# Minibinder variants against a peptidase C39 domain-containing protein

The target is a peptidase C39 domain-containing protein from unclassified Queuovirinae.

Target sequence: MTIKLQHQPDQITCVSACAAMLMDRPVEAVVDEFHDDFYNYFIELDSYLAKHGVKLERTLNRQFLEHGAVYVLLVPSLNSHAHFHQVLADTRGAEVKIYDPARKGTQRYVGPCQAVEPGETEIISWVIDYKVVKAPAIGVE

Starting binder sequence: GPPPRKFAFIVYTRDDDGRPAYLVALYINDVPRYALFAESPEDLAELVARLRAEGYEVQDNRR

Predicted complex (target, then binder):
């Protein structure tokens, strides 16, 4: 099962959009339920997702993407200078595929070896926040 | 109790002029808490030295 791309509704909701993609839930519902608690450090992403049947794992390996998995990545924002942004990396296919929830009409990351179109930037550096261990909606069992 | 685990991860980026630049993700007890920015290798070296003095373990996340 493939990930269905969703877009953050505003500048500070990329984490909610990544959560929405992992659950296949509307991003607006996830923002309403999760964002304020996350932004104020009352809940972490993995704790929220666990309530919805998604299991994330923190890893000692924060750098190297292995084949056959889905990762939550922290990357430099292309749209907010000197800030981090969150994207998903899917390594289950022949190519690494990046699902960047950047707002429509703004800059976004694409995976290595893709042709780069206007508004796109090849991903070159990241921190692995989590490996996705279980996400039934996207076919991670 | 034990002191907090502090990690700093260097991530490579570009500044507004397209020159190499650096974002540093600071994790405290496995949660990202802060972002710091350095505009040159010299500024990065100074930042890294300060972070190590504050107890951060520093990893260079170059692809």
């Amino acid at each position: 099962m493939t990930i269905k791309l969703q877009h953050q509704p505003d500048q500070i909701t990329c984490v909610s959009a990544c959560a929405a993609m992992l659950m296949d839930r509307p991003v607006e519902a996830v923002v309403d339920e999760f964002h304020d608690d996350f932004y104020n450090y009352f809940i972490e992403l993995d704790s929220y997702l666990a309530k919805h049947g998604v299991k994330l794992e923190r890893t000692l390996n924060r750098q190297f993407l292995e084949h056959g998995a889905v990762y939550v990545l922290l990357v430099p924002s292309l749209n907010s200078h000197a800030h981090f942004h969150q994207v998903l990396a899917d390594t289950r296919g022949a190519e690494v595929k990046i699902y960047d929830p950047a707002r429509k009409g703004t800059q976004r990351y694409v995976g290595p070896c893709q042709a780069v179109e206007p508004g796109e930037t090849e991903i070159i550096s990241w921190v692995i926040d989590y490996k996705v261990v279980k996400a039934p909606a996207i076919g991670v069992e | 109790g034990p002191p907090p685990r502090k990690f700093a991860f260097i991530v490579y980026t570009r500044d507004d002029d397209g020159r190499p630049a650096y974002l540093v993700a600071l994790y405290i007890n496995d949660v990202p808490r802060y972002a710091l920015f350095a505009e040159s290798p010299e500024d990065l070296a100074e930042l890294v030295a300060r972070l190590r003095a504050e107890g951060y373990e520093v990893q260079d996340n170059r692809r």

All structures and outcomes here are computational predictions, and none has been confirmed by experiment.

## 1. Ile10 to Ser and Tyr27 to Glu

The first mutant changes binder Ile10 to Ser in strand 1 and Tyr27 to Glu in strand 2. Ile10 only grazes target Ser125, whereas Tyr27 lies against target Leu74 and Val127 and hydrogen-bonds to Asp129. The mutant scores far below the starting design, which remains the current lead. It cannot be placed reliably on the target. A glutamate near target Asp129 may be repelled, but the two replacements are not tested separately.

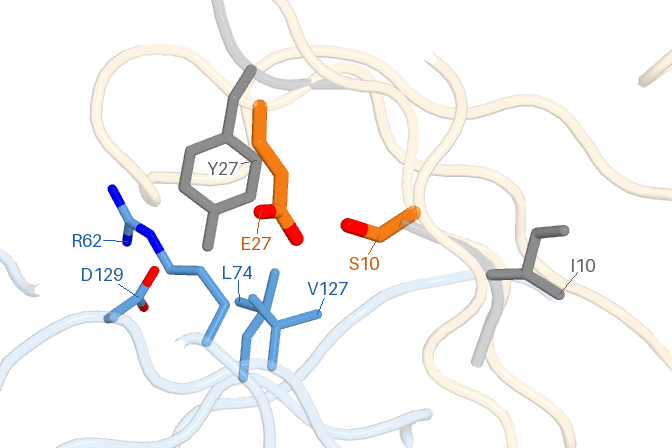
Tyr27 to Glu and Ile10 to Ser overlaid on the earlier pose, with old side chains gray, new ones orange, and target Arg62, Leu74, Val127 and Asp129 blue. Only one of the repeated predictions is pictured each time, with dashes for its possible hydrogen bonds; only those that persist from model to model count as bonds in the text.

## 2. Arg63 to Lys

The binder's terminal Arg63 becomes Lys. The arginine forms a salt bridge with target Glu122, hydrogen-bonds to the Ile123 backbone and rests against Ile124 and Trp126. Predicted binding is weaker than for the current lead, and the mutant's placement is uncertain. Since lysine keeps the charge, arginine's broad, hydrogen-bonding guanidinium group may matter.

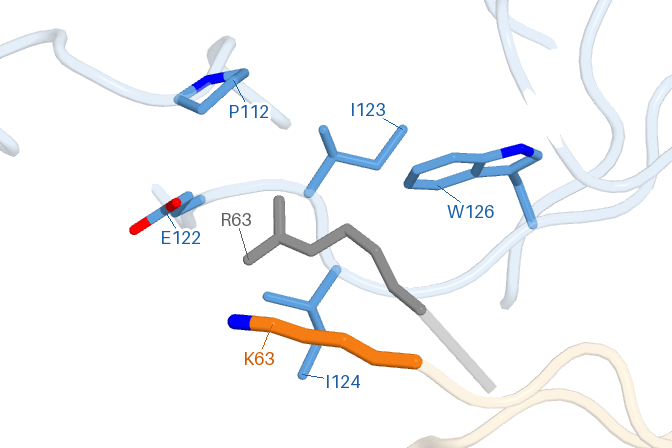
Arg63 to Lys, with target Glu122, Ile123, Ile124 and Trp126.

## 3. Arg63 to Met

Methionine replaces the same binder arginine, the partner of target Glu122. This mutant is a poorer predicted binder than the current lead. No dependable complex emerges, but the result suggests that a long nonpolar chain cannot stand in for arginine.

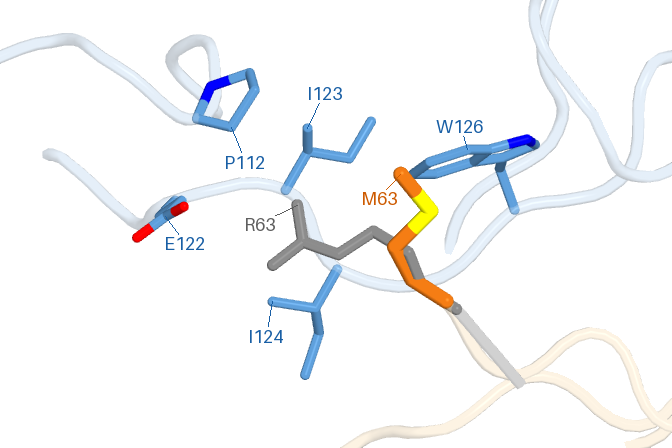
Arg63 to Met, with target Glu122, Ile123, Ile124 and Trp126.

## 4. Tyr12 to Asp

Binder Tyr12, whose backbone hydrogen-bonds from strand 1 to target Ser125, becomes Asp. The mutant is predicted to bind far more tightly and becomes the current lead. The backbone bond persists, and binder Asp16 now touches and hydrogen-bonds to target His81. Asp12 gains no contact itself, so its benefit may be indirect.

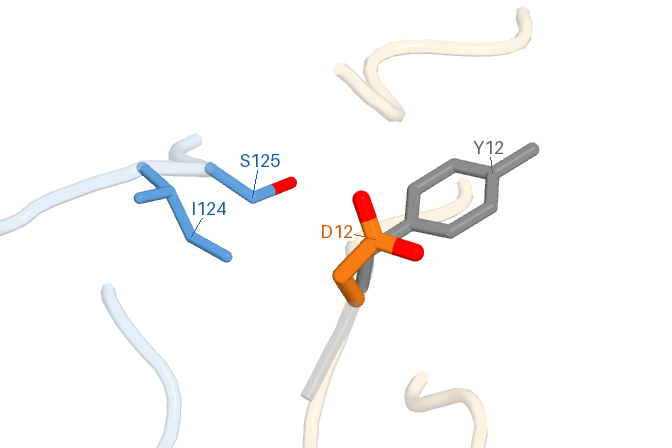
Tyr12 to Asp, beside target Ile124 and Ser125.

## 5. Arg33 to Ala

In strand 3, binder Arg33, which lightly brushes target Tyr41, becomes Ala. The mutant scores far below the current lead. The binder adopts another pose, with Ala33 just reaching target Ile124 and Ser125. The arginine may help set the orientation, although its slight contact does not explain so large a loss.

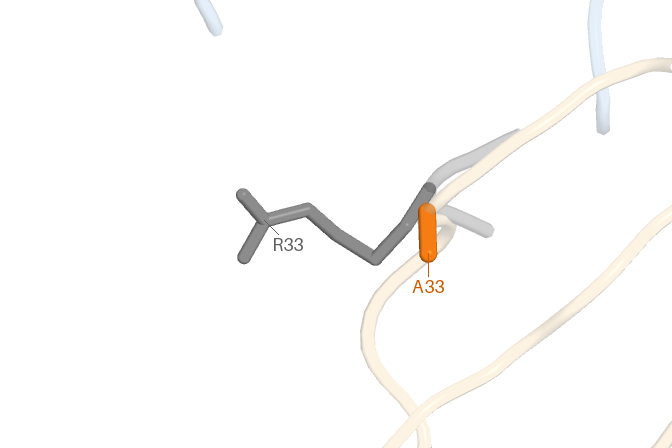
Arg33 to Ala, with the earlier binder overlaid on the new pose.

## 6. Arg33 to Val and Asn61 to His

Binder Arg33, near target Tyr41, becomes Val, and loop residue Asn61 becomes His. Asn61 hydrogen-bonds to the backbones of target Arg62 and Trp126, touches Gln63 and bonds through its own backbone to Ser125. Predicted binding is weaker than for the current lead. The pose changes again, leaving Val33 skimming target Ile124 and Ser125, and His61 skimming target Ala82. Losing the asparagine's bonds may contribute, but either replacement could be responsible.

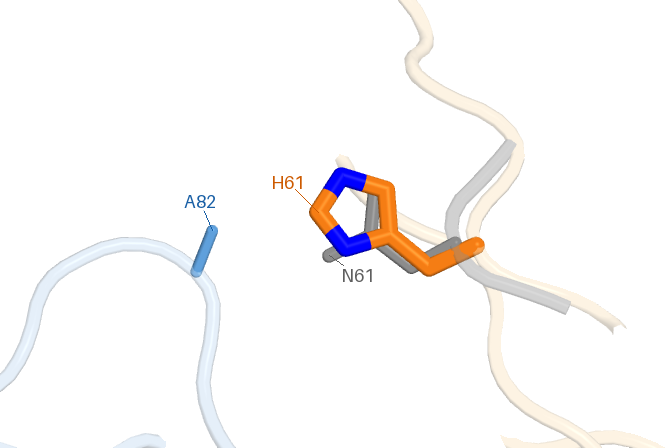
Asn61 to His near target Ala82, with the earlier binder overlaid on the new pose.

## 7. Arg62 to Thr

Threonine replaces binder Arg62, a loop residue in marginal contact with target Gln63 and Ser125. The mutant scores about level with the current lead and is not retained. Thr62 makes the same faint contacts, suggesting that this side chain contributes little.

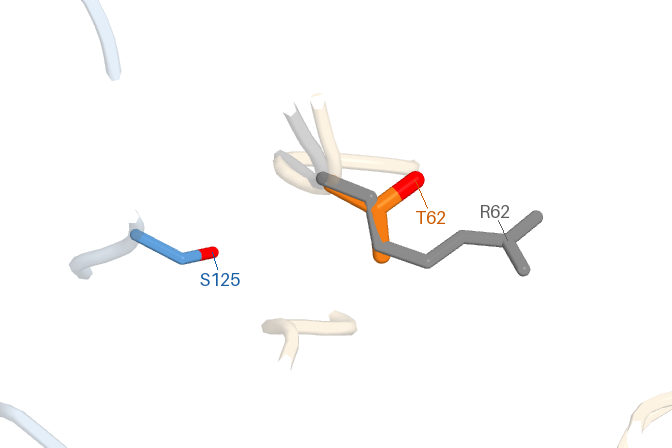
Binder Arg62 to Thr, beside target Ser125.

## 8. Val11 to Thr

Binder Val11 in strand 1, nestled among target Pro76, Phe84, Ser125 and Trp126, becomes Thr. The mutant is predicted to bind far more weakly than the current lead. Thr11 keeps only the Phe84 contact, while binder Tyr27 leaves target Leu74 and binder Asp30 loses its salt bridge to target Arg62. Threonine resembles valine in size, so the likely problem is a hydroxyl in a largely nonpolar site.

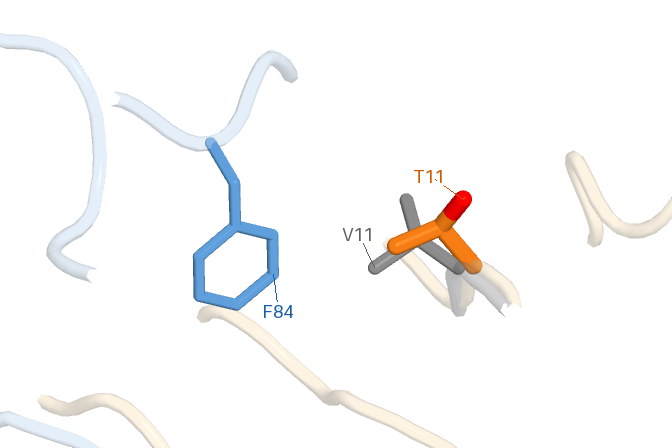
Val11 to Thr near target Phe84, with the earlier binder overlaid on the new pose.

## 9. Asp12 to Ser

Serine replaces binder Asp12, which makes the backbone bond to target Ser125. Predicted binding is much weaker than for the current lead. Ser12 holds no stable contact, and binder Tyr27 and Pro32 part from target Arg62 and Leu74, respectively. A small polar side chain apparently does not suffice here.

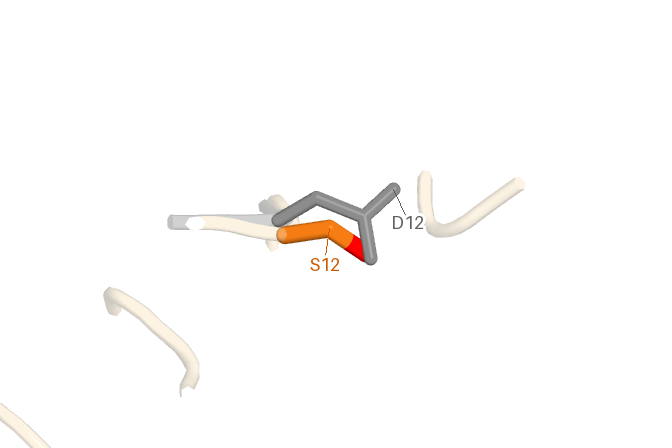
Asp12 to Ser, with the earlier binder overlaid on the new pose.

## 10. Asp12 to Ile

Binder Asp12, opposite target Ser125, next becomes Ile. The result is a far poorer predicted binder than the current lead. Ile12 keeps the backbone bond and adds contact with target Ile124, so the contacts do not explain the loss. With Tyr, Ser and Ile all scoring below Asp, the carboxylate itself may be important.

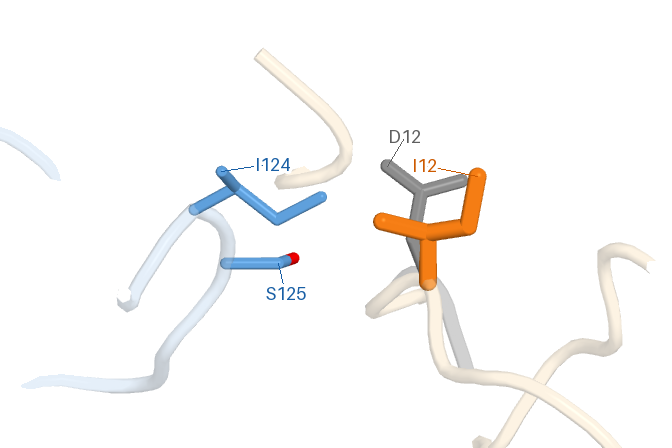
Asp12 to Ile, beside target Ile124 and Ser125.

## 11. Phe37 to Ala

Binder Phe37 in strand 3, which leans on target loop residues His81 and Ala82, becomes Ala. The mutant scores below the current lead. Ala37 scarcely reaches Ala82, and binder Asp16 no longer rests against target His81. The ring probably covers this loop in a way that a methyl group cannot.

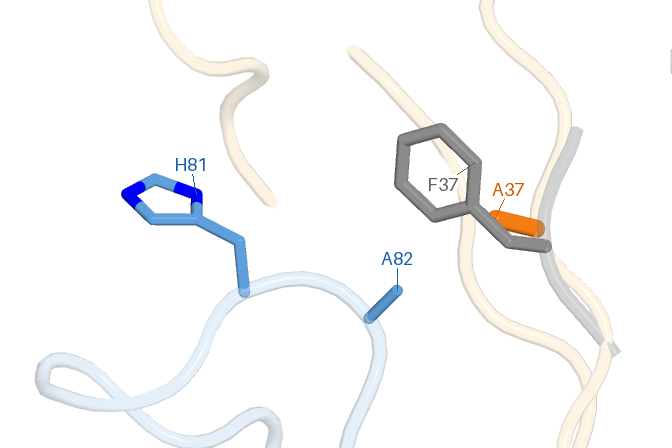
Phe37 to Ala, with target His81 and Ala82.

## 12. Phe9 to Trp and Asp30 to Glu

Binder Phe9 in strand 1 becomes Trp, and loop residue Asp30 becomes Glu. Phe9 contacts target Arg62 and Val127, while Asp30 makes a backbone hydrogen bond to target Arg58 and a salt bridge to target Arg62. Predicted binding is far weaker than for the current lead, with no reliable placement. Two larger side chains may crowd target Arg62, though their effects cannot be separated.

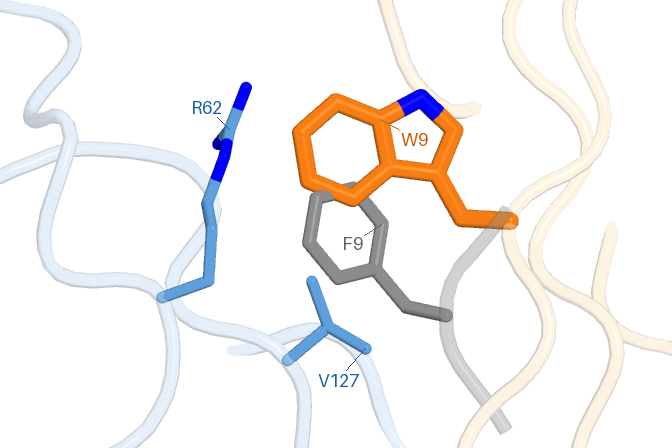
Phe9 to Trp, with target Arg62 and Val127.

## 13. Arg63 to Tyr

Tyrosine replaces binder Arg63, which in the current lead pairs with target Glu122 and touches Ile124. The mutant is predicted to bind much more weakly, and its position is unresolved. As with Lys and Met, loss of the guanidinium group is a plausible cause.

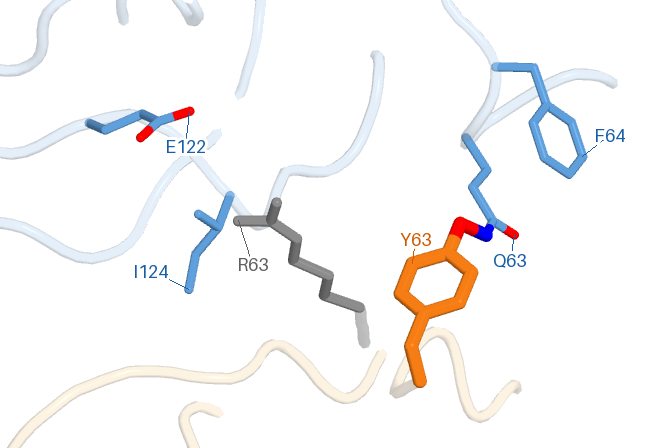
Arg63 to Tyr, with target Gln63, Phe64, Glu122 and Ile124.

## 14. Pro32 to Asn and Asn61 to Ser

Binder Pro32 in strand 3, which touches target Leu74, becomes Asn, and binder Asn61, bonded to target Arg62, Ser125 and Trp126, becomes Ser. The mutant scores far below the current lead. Asn32 still meets Leu74, but Ser61 only grazes target Gln63. Binder Asp30 trades its salt bridge and its bond to target Arg58 for a backbone bond to target Arg62, and binder Tyr27 leaves Leu74. Binder Leu23 and Val31 newly reach target His83 and Arg58, respectively. The lost Asn61 bonds are a plausible cause, but no mutant isolates them.

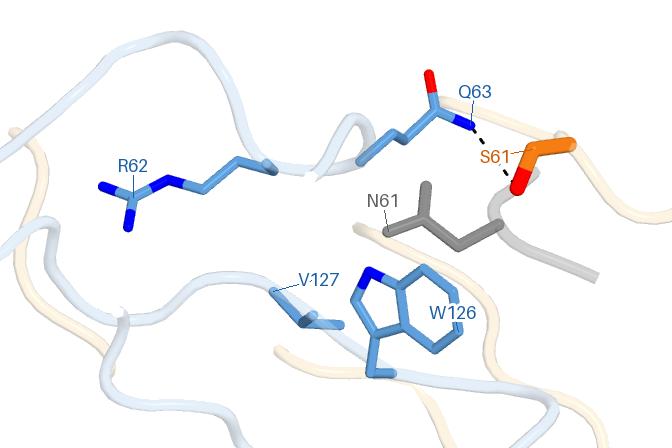
Asn61 to Ser, with target Arg62, Gln63, Trp126 and Val127.

## 15. Val24 to Ser

Binder Val24 in strand 2, at the fringe of target Phe84, becomes Ser. Predicted binding is essentially unchanged, and the current lead stays. Ser24 is equally peripheral, which probably explains why a polar group is tolerated.

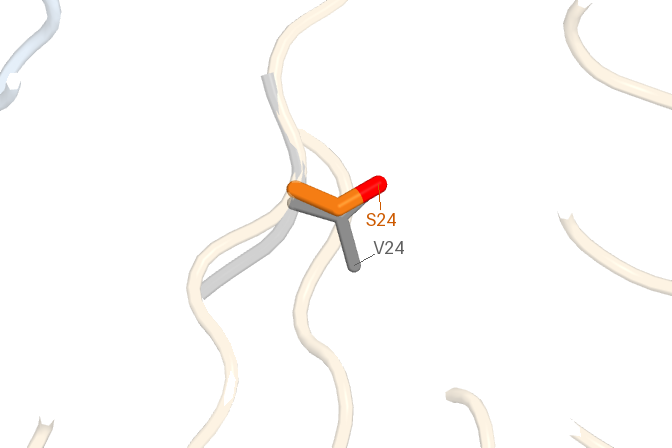
Val24 to Ser in the binder.

## 16. Val11 to Leu and Pro32 to Ala

Binder Val11, among target Pro76, Phe84, Ser125 and Trp126, becomes Leu, and binder Pro32, against target Leu74, becomes Ala. The mutant is a better predicted binder and becomes the current lead. Leu11 exchanges target Phe84 for Val127, while Ala32 meets Phe84 instead of Leu74. Binder Asp12, Tyr27 and Arg33 settle against target Ile124, Asp129 and Tyr41, respectively. Binder Tyr27 loses target Arg62 and Leu74, and binder Asp16 no longer lies against target His81. Leucine may fill the nonpolar site more fully, but neither replacement can be credited alone.

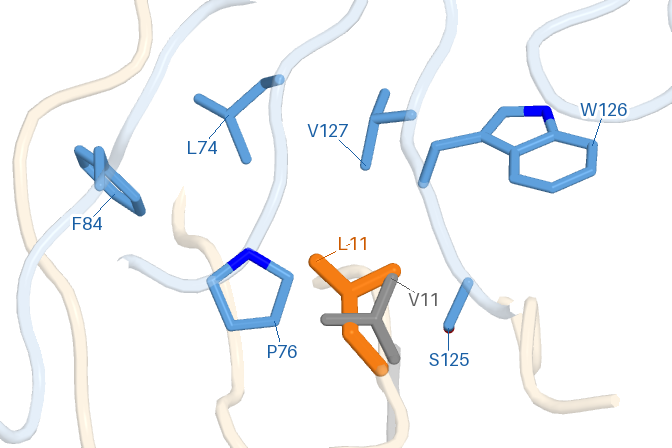
Val11 to Leu, with target Leu74, Pro76, Phe84, Ser125, Trp126 and Val127.

## 17. Tyr34 to Gln

Glutamine replaces binder Tyr34, a strand 3 residue that only skims target Phe84. The mutant scores on a par with the current lead and is not carried forward. Gln34 keeps the same slight contact, so the ring appears dispensable.

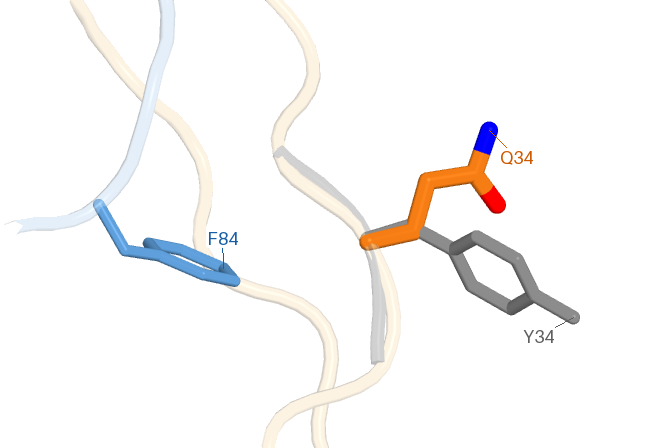
Tyr34 to Gln, near target Phe84.

## Final design and target preferences

The best design overall is mutant 16, which carries Val11 to Leu, Tyr12 to Asp and Pro32 to Ala. It scores far above the starting design, and its interface is predicted with confidence.

Final binder sequence: GPPPRKFAFILDTRDDDGRPAYLVALYINDVARYALFAESPEDLAELVARLRAEGYEVQDNRR

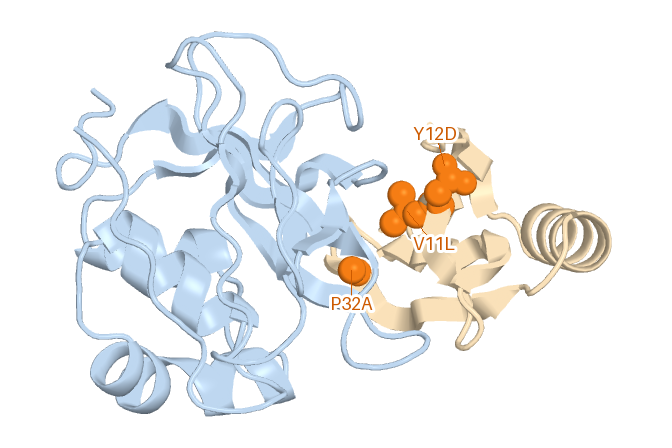
The final complex, with the target pale blue, the binder pale orange and the side chains that differ from the start as orange spheres.

The predictions favor a nonpolar sheet face over target Pro76, Phe84, Trp126 and Val127, supplied largely by binder Phe9, Leu11, Leu23, Ala25, Ala32 and Ala35. They prefer an aliphatic side chain at binder position 11, Asp at 12, and Phe over Ala at 37, against target His81 and Ala82. Around this core they favor keeping binder Tyr27 for its bond to target Asp129, Asp30 beside target Arg58, and Asn61 for its bonds to the target backbone, although these three are changed only in double mutants. Arginine is preferred at binder positions 33 and 63, which in the final complex contact target Tyr41 and Ile124.

Binder positions 24, 34 and 62 tolerate the polar replacements tried. The predictions argue against a hydroxyl at position 11, Tyr, Ser or Ile at 12, removing either preferred arginine, and enlarging positions 9 and 30 together.